# Notebook: a three-helix minibinder against a MafI family immunity protein

The target was a MafI family immunity protein from Bacteriovoracaceae, possibly one domain of a longer chain. Structures and binding effects alike were computed here; none of them was observed at the bench.

Target sequence: MLEMEKNVIVEFLKSTDPEMDFDQSELTMSDCIELLMDKVEEMELDYSILSTAFAVGVNPNRFDEFHEAVMTQYETISEGDEIPESILDRIAAQFR

The site is mostly helical and greasy. The target's M4, V8 and F12 line one stretch, and its L36, V40, M43, Y47, L50 and F54 line another. A loop from G57 to N61 closes one edge. Acidic residues, E5 and E11 among them, sit between the oily ones.

The binder is an 81-residue minibinder of three helices.

Starting sequence: PNEKIERRLILLQLWLSMGLVEIAEAREEGASEEEVEALIDYFENVLEALENLAREHPEDVDEDTRRLIELFREMLNKYRS

A model of the two together, with the target as the first chain:
């Protein structure tokens, strides 16, 4: 019953990686998740940043602002502190 | 410039792809209809952002992206019907 979802996800993955040769009928949702997580890493994104954005409900029109704020705060904090997960949540809440 | 817009287009599509997984898994795990509707509502906002970005920057939208936007819209419409 998930053939449509898998088809759309495979179309996305193929659009960004033309060497991909998976048939949607052979993939499970677990396979799709793994491939999507590979894409996150390929785009040099931090999965925790994306996961935080989804969980907190970051406004999609403001995602670039959110991501840039995280990177700026990381540099500021890294001069004197580590970056805890709670900082990501706090920043994300500002961009709902 | 064009690279920044292309990256945003891909990111929104990645986010929507993850959303399809989230919706599908929620339904398979027996989530309430209210929980599924909330997921659909949230990812409707993501799709609207993608559609608006594509409309504002048609020069950065290739044929694959245009087709995927239609597929994402079709999927969310199906979930609501």
């Amino acid at each position: 019953m998930l053939e449509m979802e898998k088809n759309v996800i495979v179309e996305f993955l193929k659009s960004t990686d033309p060497e991909m040769d998976f048939d949607q009928s052979e993939l499970t949702m677990s396979d799709c998740i793994e491939l999507l997580m590979d894409k996150v890493e390929e785009m040099e994104l931090d999965y925790s940043i994306l996961s935080t954005a989804f969980a907190v409900g970051v406004n999609p029109n403001r995602f670039d602002e959110f991501h840039e704020a995280v990177m700026t705060q990381y540099e500021t904090i890294s001069e004197g502190d580590e970056i805890p997960e709670s900082i990501l949540d706090r920043i994300a809440a500002q961009f709902r | 410039p064009n690279e920044k817009i292309e990256r945003r287009l891909i990111l929104l599509q990645l986010w929507l792809s993850m959303g399809l997984v989230e919706i599908a898994e929620a339904r398979e795990e027996g989530a309430s209809e209210e929980e599924v509707e909330a997921l659909i509502d949230y990812f409707e906002n993501v799709l609207e952002a993608l559609e608006n970005l594509a409309r504002e920057h048609p020069e950065d939208v290739d044929e694959d992206t245009r087709r995927l936007i239609e597929l994402f819209r079709e999927m969310l419409n199906k979930y609501r019907s």

In this starting design, helix 1 supplied most of the contacts. The binder's L14 and W15 lay against the target's oily surface, Y42 and F43 on helix 2 met the target's F54, and L68, L71, F72 and M75 on helix 3 covered the V8 stretch. Each variant below carried two mutations and was compared with the baseline, the best design up to that point.

## E22K and A49V

Shown here is the binder carrying E22K and A49V, which was predicted to match the baseline in binding the target. The baseline was kept. On helix 1, both E22 and its replacement K22 rested on the target's F54. On helix 2, A49 touched the target's P60, and V49 added N61. The small gain in contact probably mattered little at this edge.

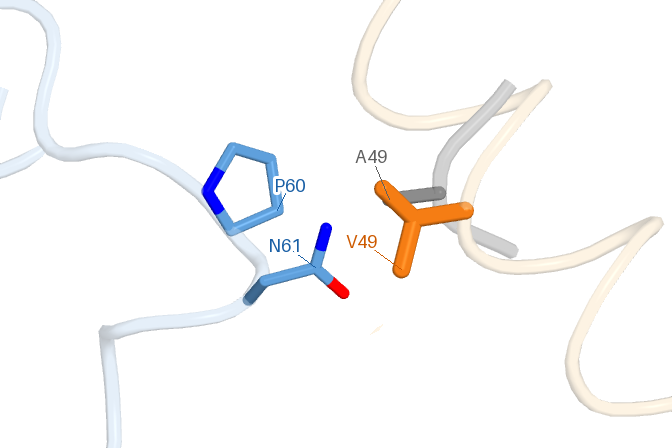
Close-up of A49V beside the target's P60 and N61, with the old side chain in gray, the new one in orange and the target's residues in blue. In every panel, a dashed line is a polar contact in that particular model; the discussion ignores those that don't recur across predictions.

## I10K and Y42K

According to the structural model, I10K and Y42K together increased binding to the target by a large margin, and this variant became the new baseline. On helix 1, I10 had touched the target's F12 and M43, while K10 lay against T16. On helix 2, Y42 had met F54 and G57 and hydrogen-bonded to the backbone of V58. K42 kept F54 and G57, added A55, and bonded to that residue's backbone instead. The binder's L14, W15 and M18 also gained contacts, with L50, V58 and S51 respectively. Lysine's long chain can touch oily neighbors while its charge stays in water, which may suit both places, though the two effects were not separated.

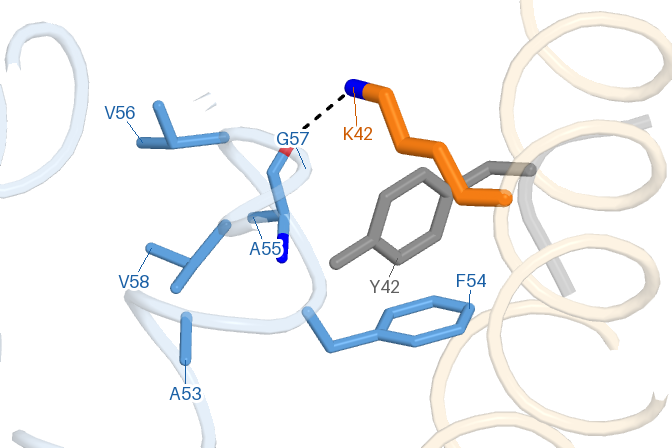
Close-up of Y42K near the target's F54, A55, G57 and V58.

## R8V and M75R

The way I see it, R8V with M75R was a large predicted loss for binding, and the baseline stood. R8, on helix 1, had only grazed the target's N61. M75, on helix 3, had sat against M4, E5 and V8. The model could not place the variant reliably, so its new contacts cannot be read. A likely problem was arginine's charge beside the oily M4 and V8, but R8V may have contributed.

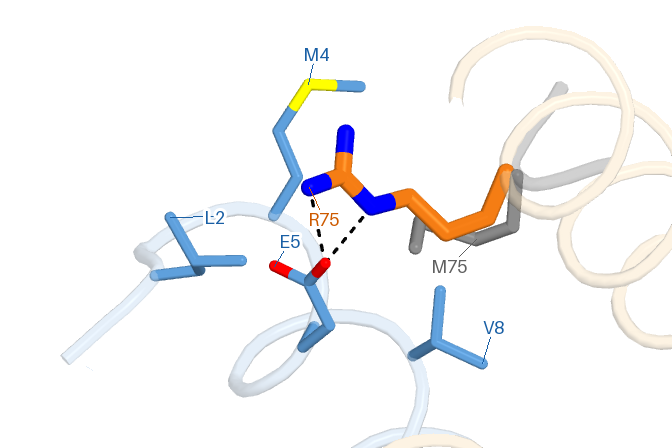
Close-up of M75R by the target's M4, E5 and V8.

## L11Y and W15Y

Variant L11Y, W15Y -> predicted affinity: large loss. The baseline did not change. Both positions are on helix 1. L11 had touched the target's L50 and F63; Y11 kept L50, lost F63, and picked up M43 and D46, with a hydrogen bond to D46. W15 had spanned L50, A53, F54, V58, P60 and F63, whereas Y15 kept only F54 from that set and added Y47 and S51. Tyrosine is smaller than tryptophan and probably could not cover the same surface, so the new hydrogen bond did not make up the difference.

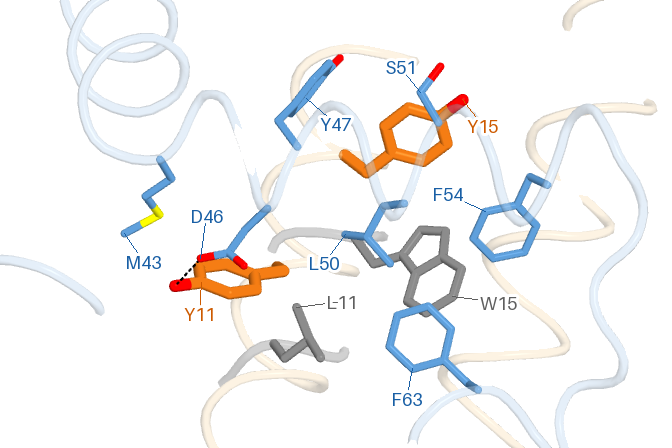
Close-up of L11Y and W15Y among the target's M43, D46, L50, F54 and F63.

## R7K and F43Y

Together, R7K and F43Y appeared strongly detrimental to binding in the prediction, so the baseline was retained. On helix 1, R7 had touched the target's M43 and hydrogen-bonded to its backbone; K7 held no lasting contact. On helix 2, F43 had rested on F54, which Y43 only grazed. The binder's M18 also let go of Y47, L50 and S51 and moved to L36, while K10 gained a hydrogen bond to S15. Losing the R7 anchor may have hurt, but the pair leaves each share unknown.

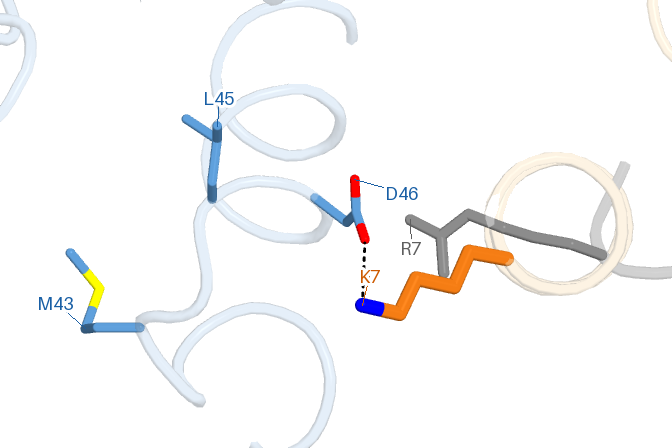
Close-up of R7K near the target's M43, L45 and D46.

## V46I and L68F

The binder bearing V46I and L68F was predicted to underperform the baseline, plainly though not drastically, and was set aside. Both new side chains touched more than the old ones did. On helix 2, I46 kept the target's P60 and added F54; on helix 3, F68 kept E11 and F12 and added V8. Elsewhere, the binder's M18 traded L50 and S51 for L36, and K42 lost G57. The extra bulk may have shifted the binder slightly, costing contacts at a distance.

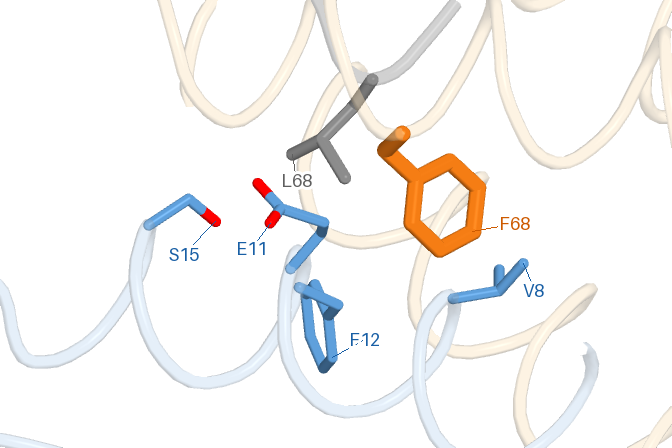
Close-up of L68F against the target's V8, E11 and F12.

## G19R and R27L

Shown here is the binder carrying G19R and R27L, which was predicted to fall far short of the baseline. The baseline carried on. G19, on helix 1, had only brushed the target's F54, while R19 lay against it and hydrogen-bonded to its backbone. R27, on the same helix, had no lasting contact, and L27 merely skimmed E5. Meanwhile the binder's L14 lost L50, and M18 gave up Y47 and S51 for F54. A large side chain in place of glycine probably disturbed its neighbors.

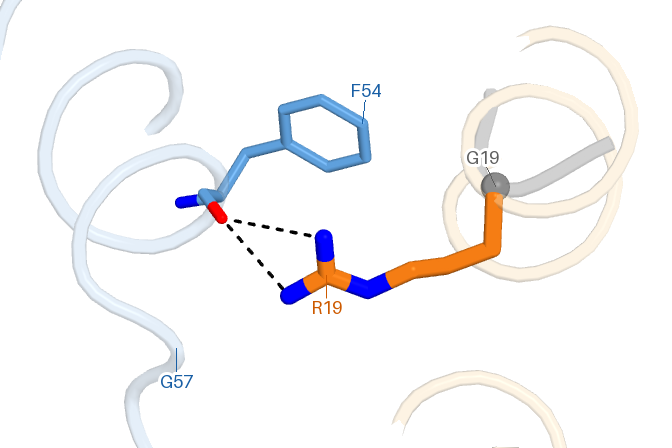
Close-up of G19R beside the target's F54 and G57.

## L11H and L68M

According to the structural model, L11H and L68M left binding to the target about unchanged, and the baseline was not replaced. On helix 1, L11 had touched the target's L50 and F63; H11 kept F63 and exchanged L50 for L45. On helix 3, M68 met the same E11 and F12 as L68 had. R8 gained a hydrogen bond to the backbone of P60, and K42 reached V56. Methionine is oily and close to leucine in size, which fits the unchanged contacts at 68.

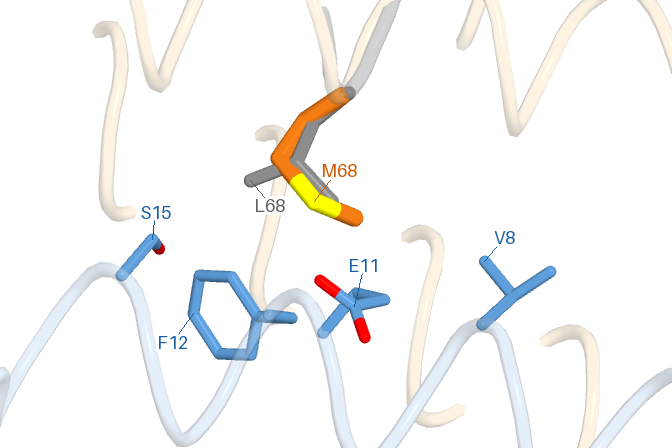
Close-up of L68M at the target's E11 and F12.

## E25D and L71F

The way I see it, E25D with L71F was another large predicted loss for binding, and the baseline remained. E25, on helix 1, had barely met the target's I33, and D25 held nothing steady. On helix 3, F71 touched the same V8 and E11 as L71 had. The clearest change lay elsewhere: K42 lost F54 and A55. These contacts do not explain so large a drop.

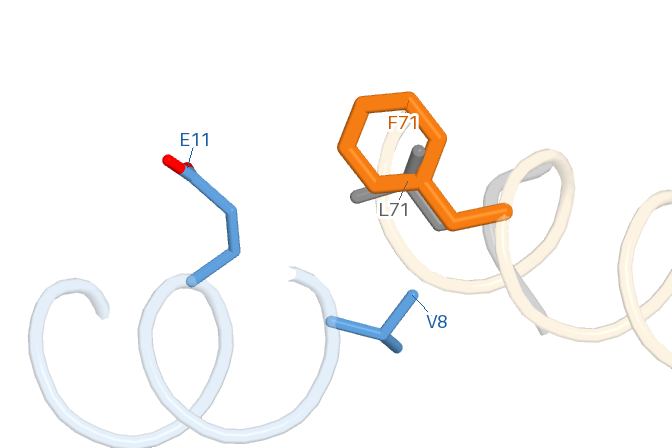
Close-up of L71F with the target's V8 and E11.

## E6V and W15R

Variant E6V, W15R -> predicted affinity: large loss. The baseline was unchanged. E6, on helix 1, had no lasting contact with the target. W15, on the same helix, had covered L50, A53, F54, V58, P60 and F63. The model gave no trustworthy placement for this variant, so nothing can be said of its contacts. Replacing a broad aromatic ring with a charged chain on such an oily patch was a likely cause.

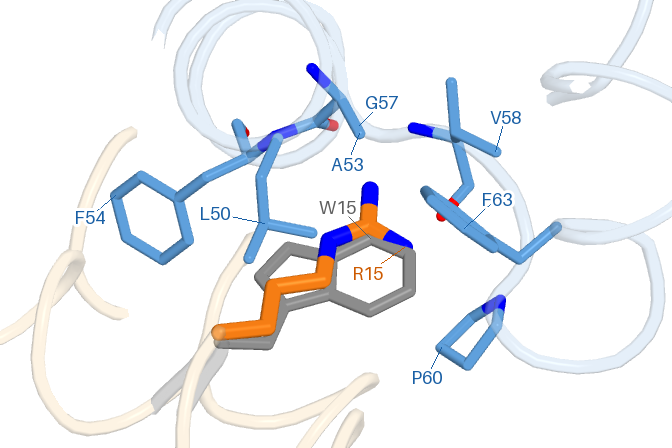
Close-up of W15R, with the variant laid onto the earlier design's pose, near the target's L50, F54, P60 and F63.

## L14I and L20W

As a pair, L14I and L20W appeared detrimental to predicted binding, a plain loss, and the baseline stayed put. On helix 1, L14 had touched the target's F12, L36, K39, V40 and L50. I14 kept only F12 and K39 and added M43. L20, farther along the helix, had met E5, V8 and I9, while W20 kept just E5. Scattered gains by K10, V21 and E22 did not offset this. Neither replacement matched leucine's shape, which is probably why oily contacts were lost at both places.

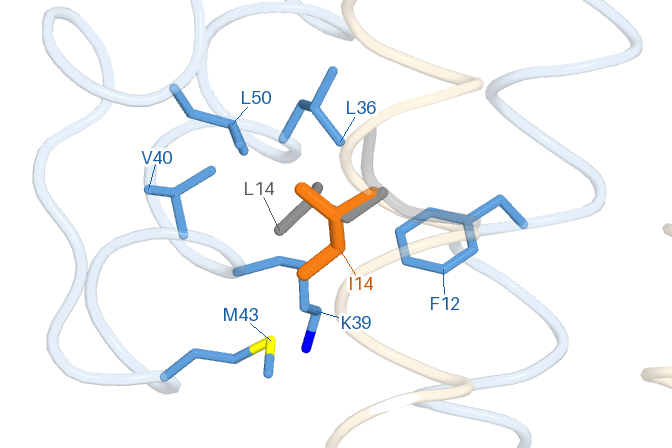
Close-up of L14I amid the target's F12, L36, V40, M43 and L50.

## L14Y and F72A

The binder bearing L14Y and F72A was predicted to underperform the baseline by a wide margin, so the baseline was kept. On helix 1, Y14 held most of L14's contacts, namely the target's F12, L36, V40 and L50, losing K39 and adding M43. On helix 3, F72 had rested on V8, but A72 hardly reached it, and the binder's L71 lost V8 too. Alanine was probably too small to cover V8, though L14Y may share the blame.

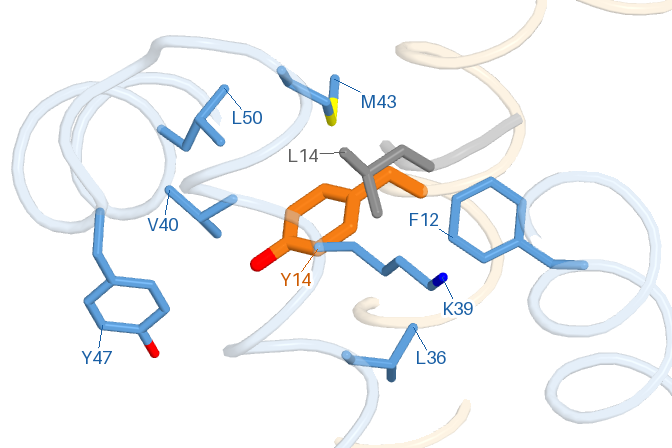
Close-up of L14Y around the target's F12, L36, V40, M43 and L50.

## K42L and R67Y

Shown here is the binder carrying K42L and R67Y, which was predicted to bind far worse than the baseline. The baseline stood. On helix 2, K42 had touched the target's F54, A55 and G57 and hydrogen-bonded to the backbone of A55; L42 kept F54 alone. On helix 3, R67 had formed a salt bridge with E11, while Y67 only lay against it. A new salt bridge from the binder's K4 to the target's E68 did not compensate. Both mutations removed a positive charge with a polar partner, a probable cost on this acidic target.

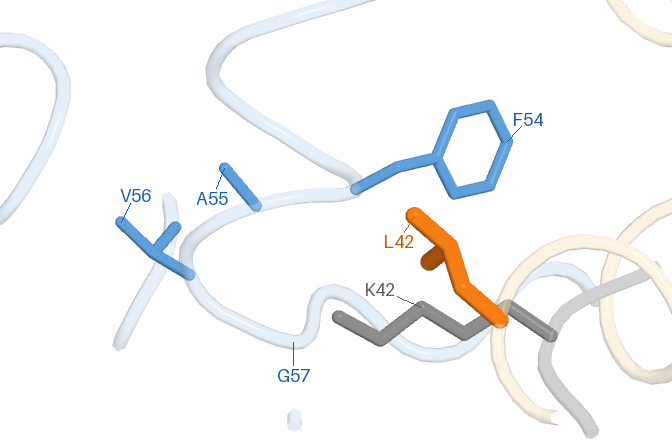
Close-up of K42L near the target's F54, A55 and G57.

## L20R and E28D

According to the structural model, L20R and E28D together sharply decreased binding to the target, and the baseline was not replaced. On helix 1, R20 kept L20's contacts with the target's E5, V8 and I9 and added a salt bridge to E5 and a hydrogen bond to its backbone. E28 had only skimmed L2, and D28 had no lasting contact. On helix 3, D64 lost S15, L71 lost V8 and M75 lost M4. Charge set beside V8 and I9 probably cost more than the salt bridge returned.

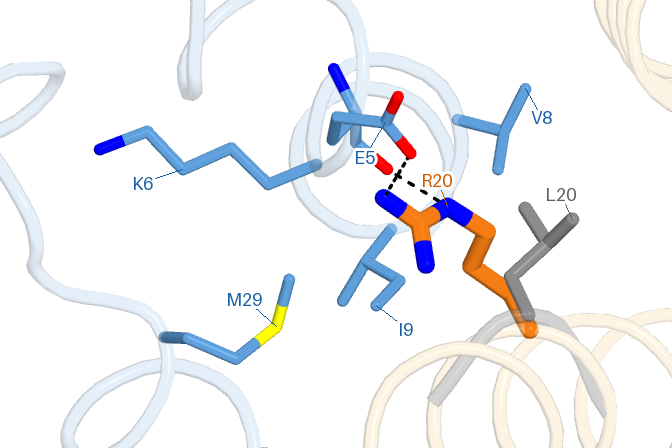
Close-up of L20R by the target's E5, V8 and I9.

## G19M and M75V

The way I see it, G19M with M75V was a plain predicted loss for binding, and the baseline was retained. On helix 1, M19 found no lasting contact. On helix 3, M75 had touched the target's M4, E5 and V8, but V75 kept only M4. The binder's L14 also lost L50, and E22 lost F54. Valine's shorter side chain probably left part of the V8 stretch uncovered.

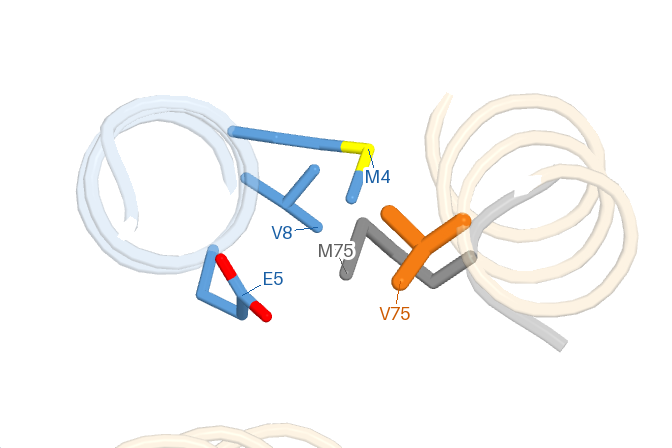
Close-up of M75V beside the target's M4, E5 and V8.

## M18L and E22I

Variant M18L, E22I -> predicted affinity: gain, a plain one, and it became the new baseline. Both positions are on helix 1. M18 had touched the target's Y47, L50 and S51; L18 kept the first two and exchanged S51 for L36. E22 had rested on F54 and hydrogen-bonded to S51, while I22 lay against both without that bond. R8 gained a hydrogen bond to the backbone of P60, K10 reached M43, and K42 reached V56. Oily side chains probably suited this greasy surface better, though the two contributions were not separated.

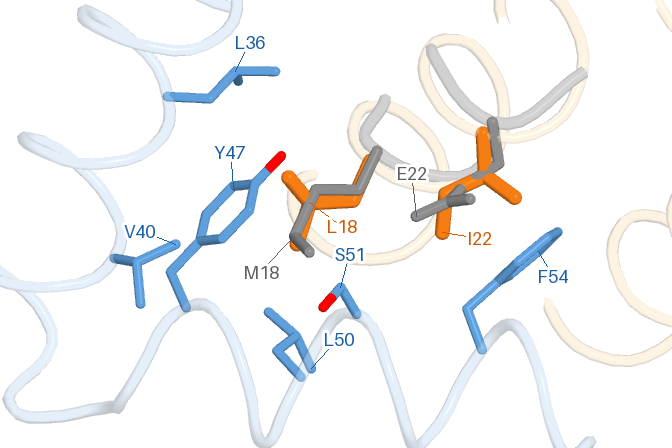
Close-up of M18L and E22I among the target's L36, Y47, L50, S51 and F54.

## The final design

The best design overall was this last variant, carrying I10K, Y42K, M18L and E22I relative to the start. It was predicted to bind far better than the starting design, with a confidently modelled interface.

Final sequence: PNEKIERRLKLLQLWLSLGLVIIAEAREEGASEEEVEALIDKFENVLEALENLAREHPEDVDEDTRRLIELFREMLNKYRS

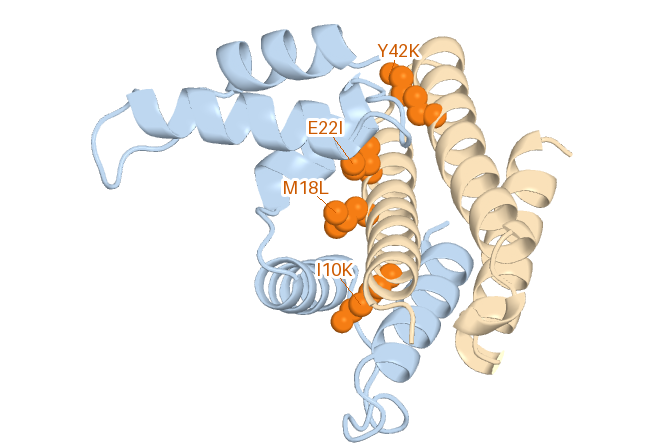
The whole final complex, with the target in pale blue, the binder in pale orange and the side chains that differ from the start as orange spheres.

## What this target wants from a binder

The predictions favor a helix 1 with an oily face. W15 was its broadest contact, and both replacements, tyrosine and arginine, came with large losses. Leucine was favored at 14 and 20, where every alternative tried scored worse. Position 11 was more forgiving, since histidine was tolerated there. Leucine at 18 and isoleucine at 22 came with a gain, although lysine at 22 had matched glutamate earlier. Glycine looked best left alone at 19, as both larger side chains accompanied losses.

On helix 3, the predictions favor methionine at 75, reaching the target's M4 and V8, and leucine or methionine rather than phenylalanine at 68. Phenylalanine at 72 and leucine at 71 were also better kept, on thinner evidence.

Positive charge seemed to belong at the rim: lysine at 10 and 42, and arginine at 7 and 67. What to avoid is charge placed beside the oily M4, V8 and I9, or in the pocket W15 fills, even when a salt bridge is on offer. Every variant paired two mutations, so each of these preferences remains an inference about a position, not a proven effect.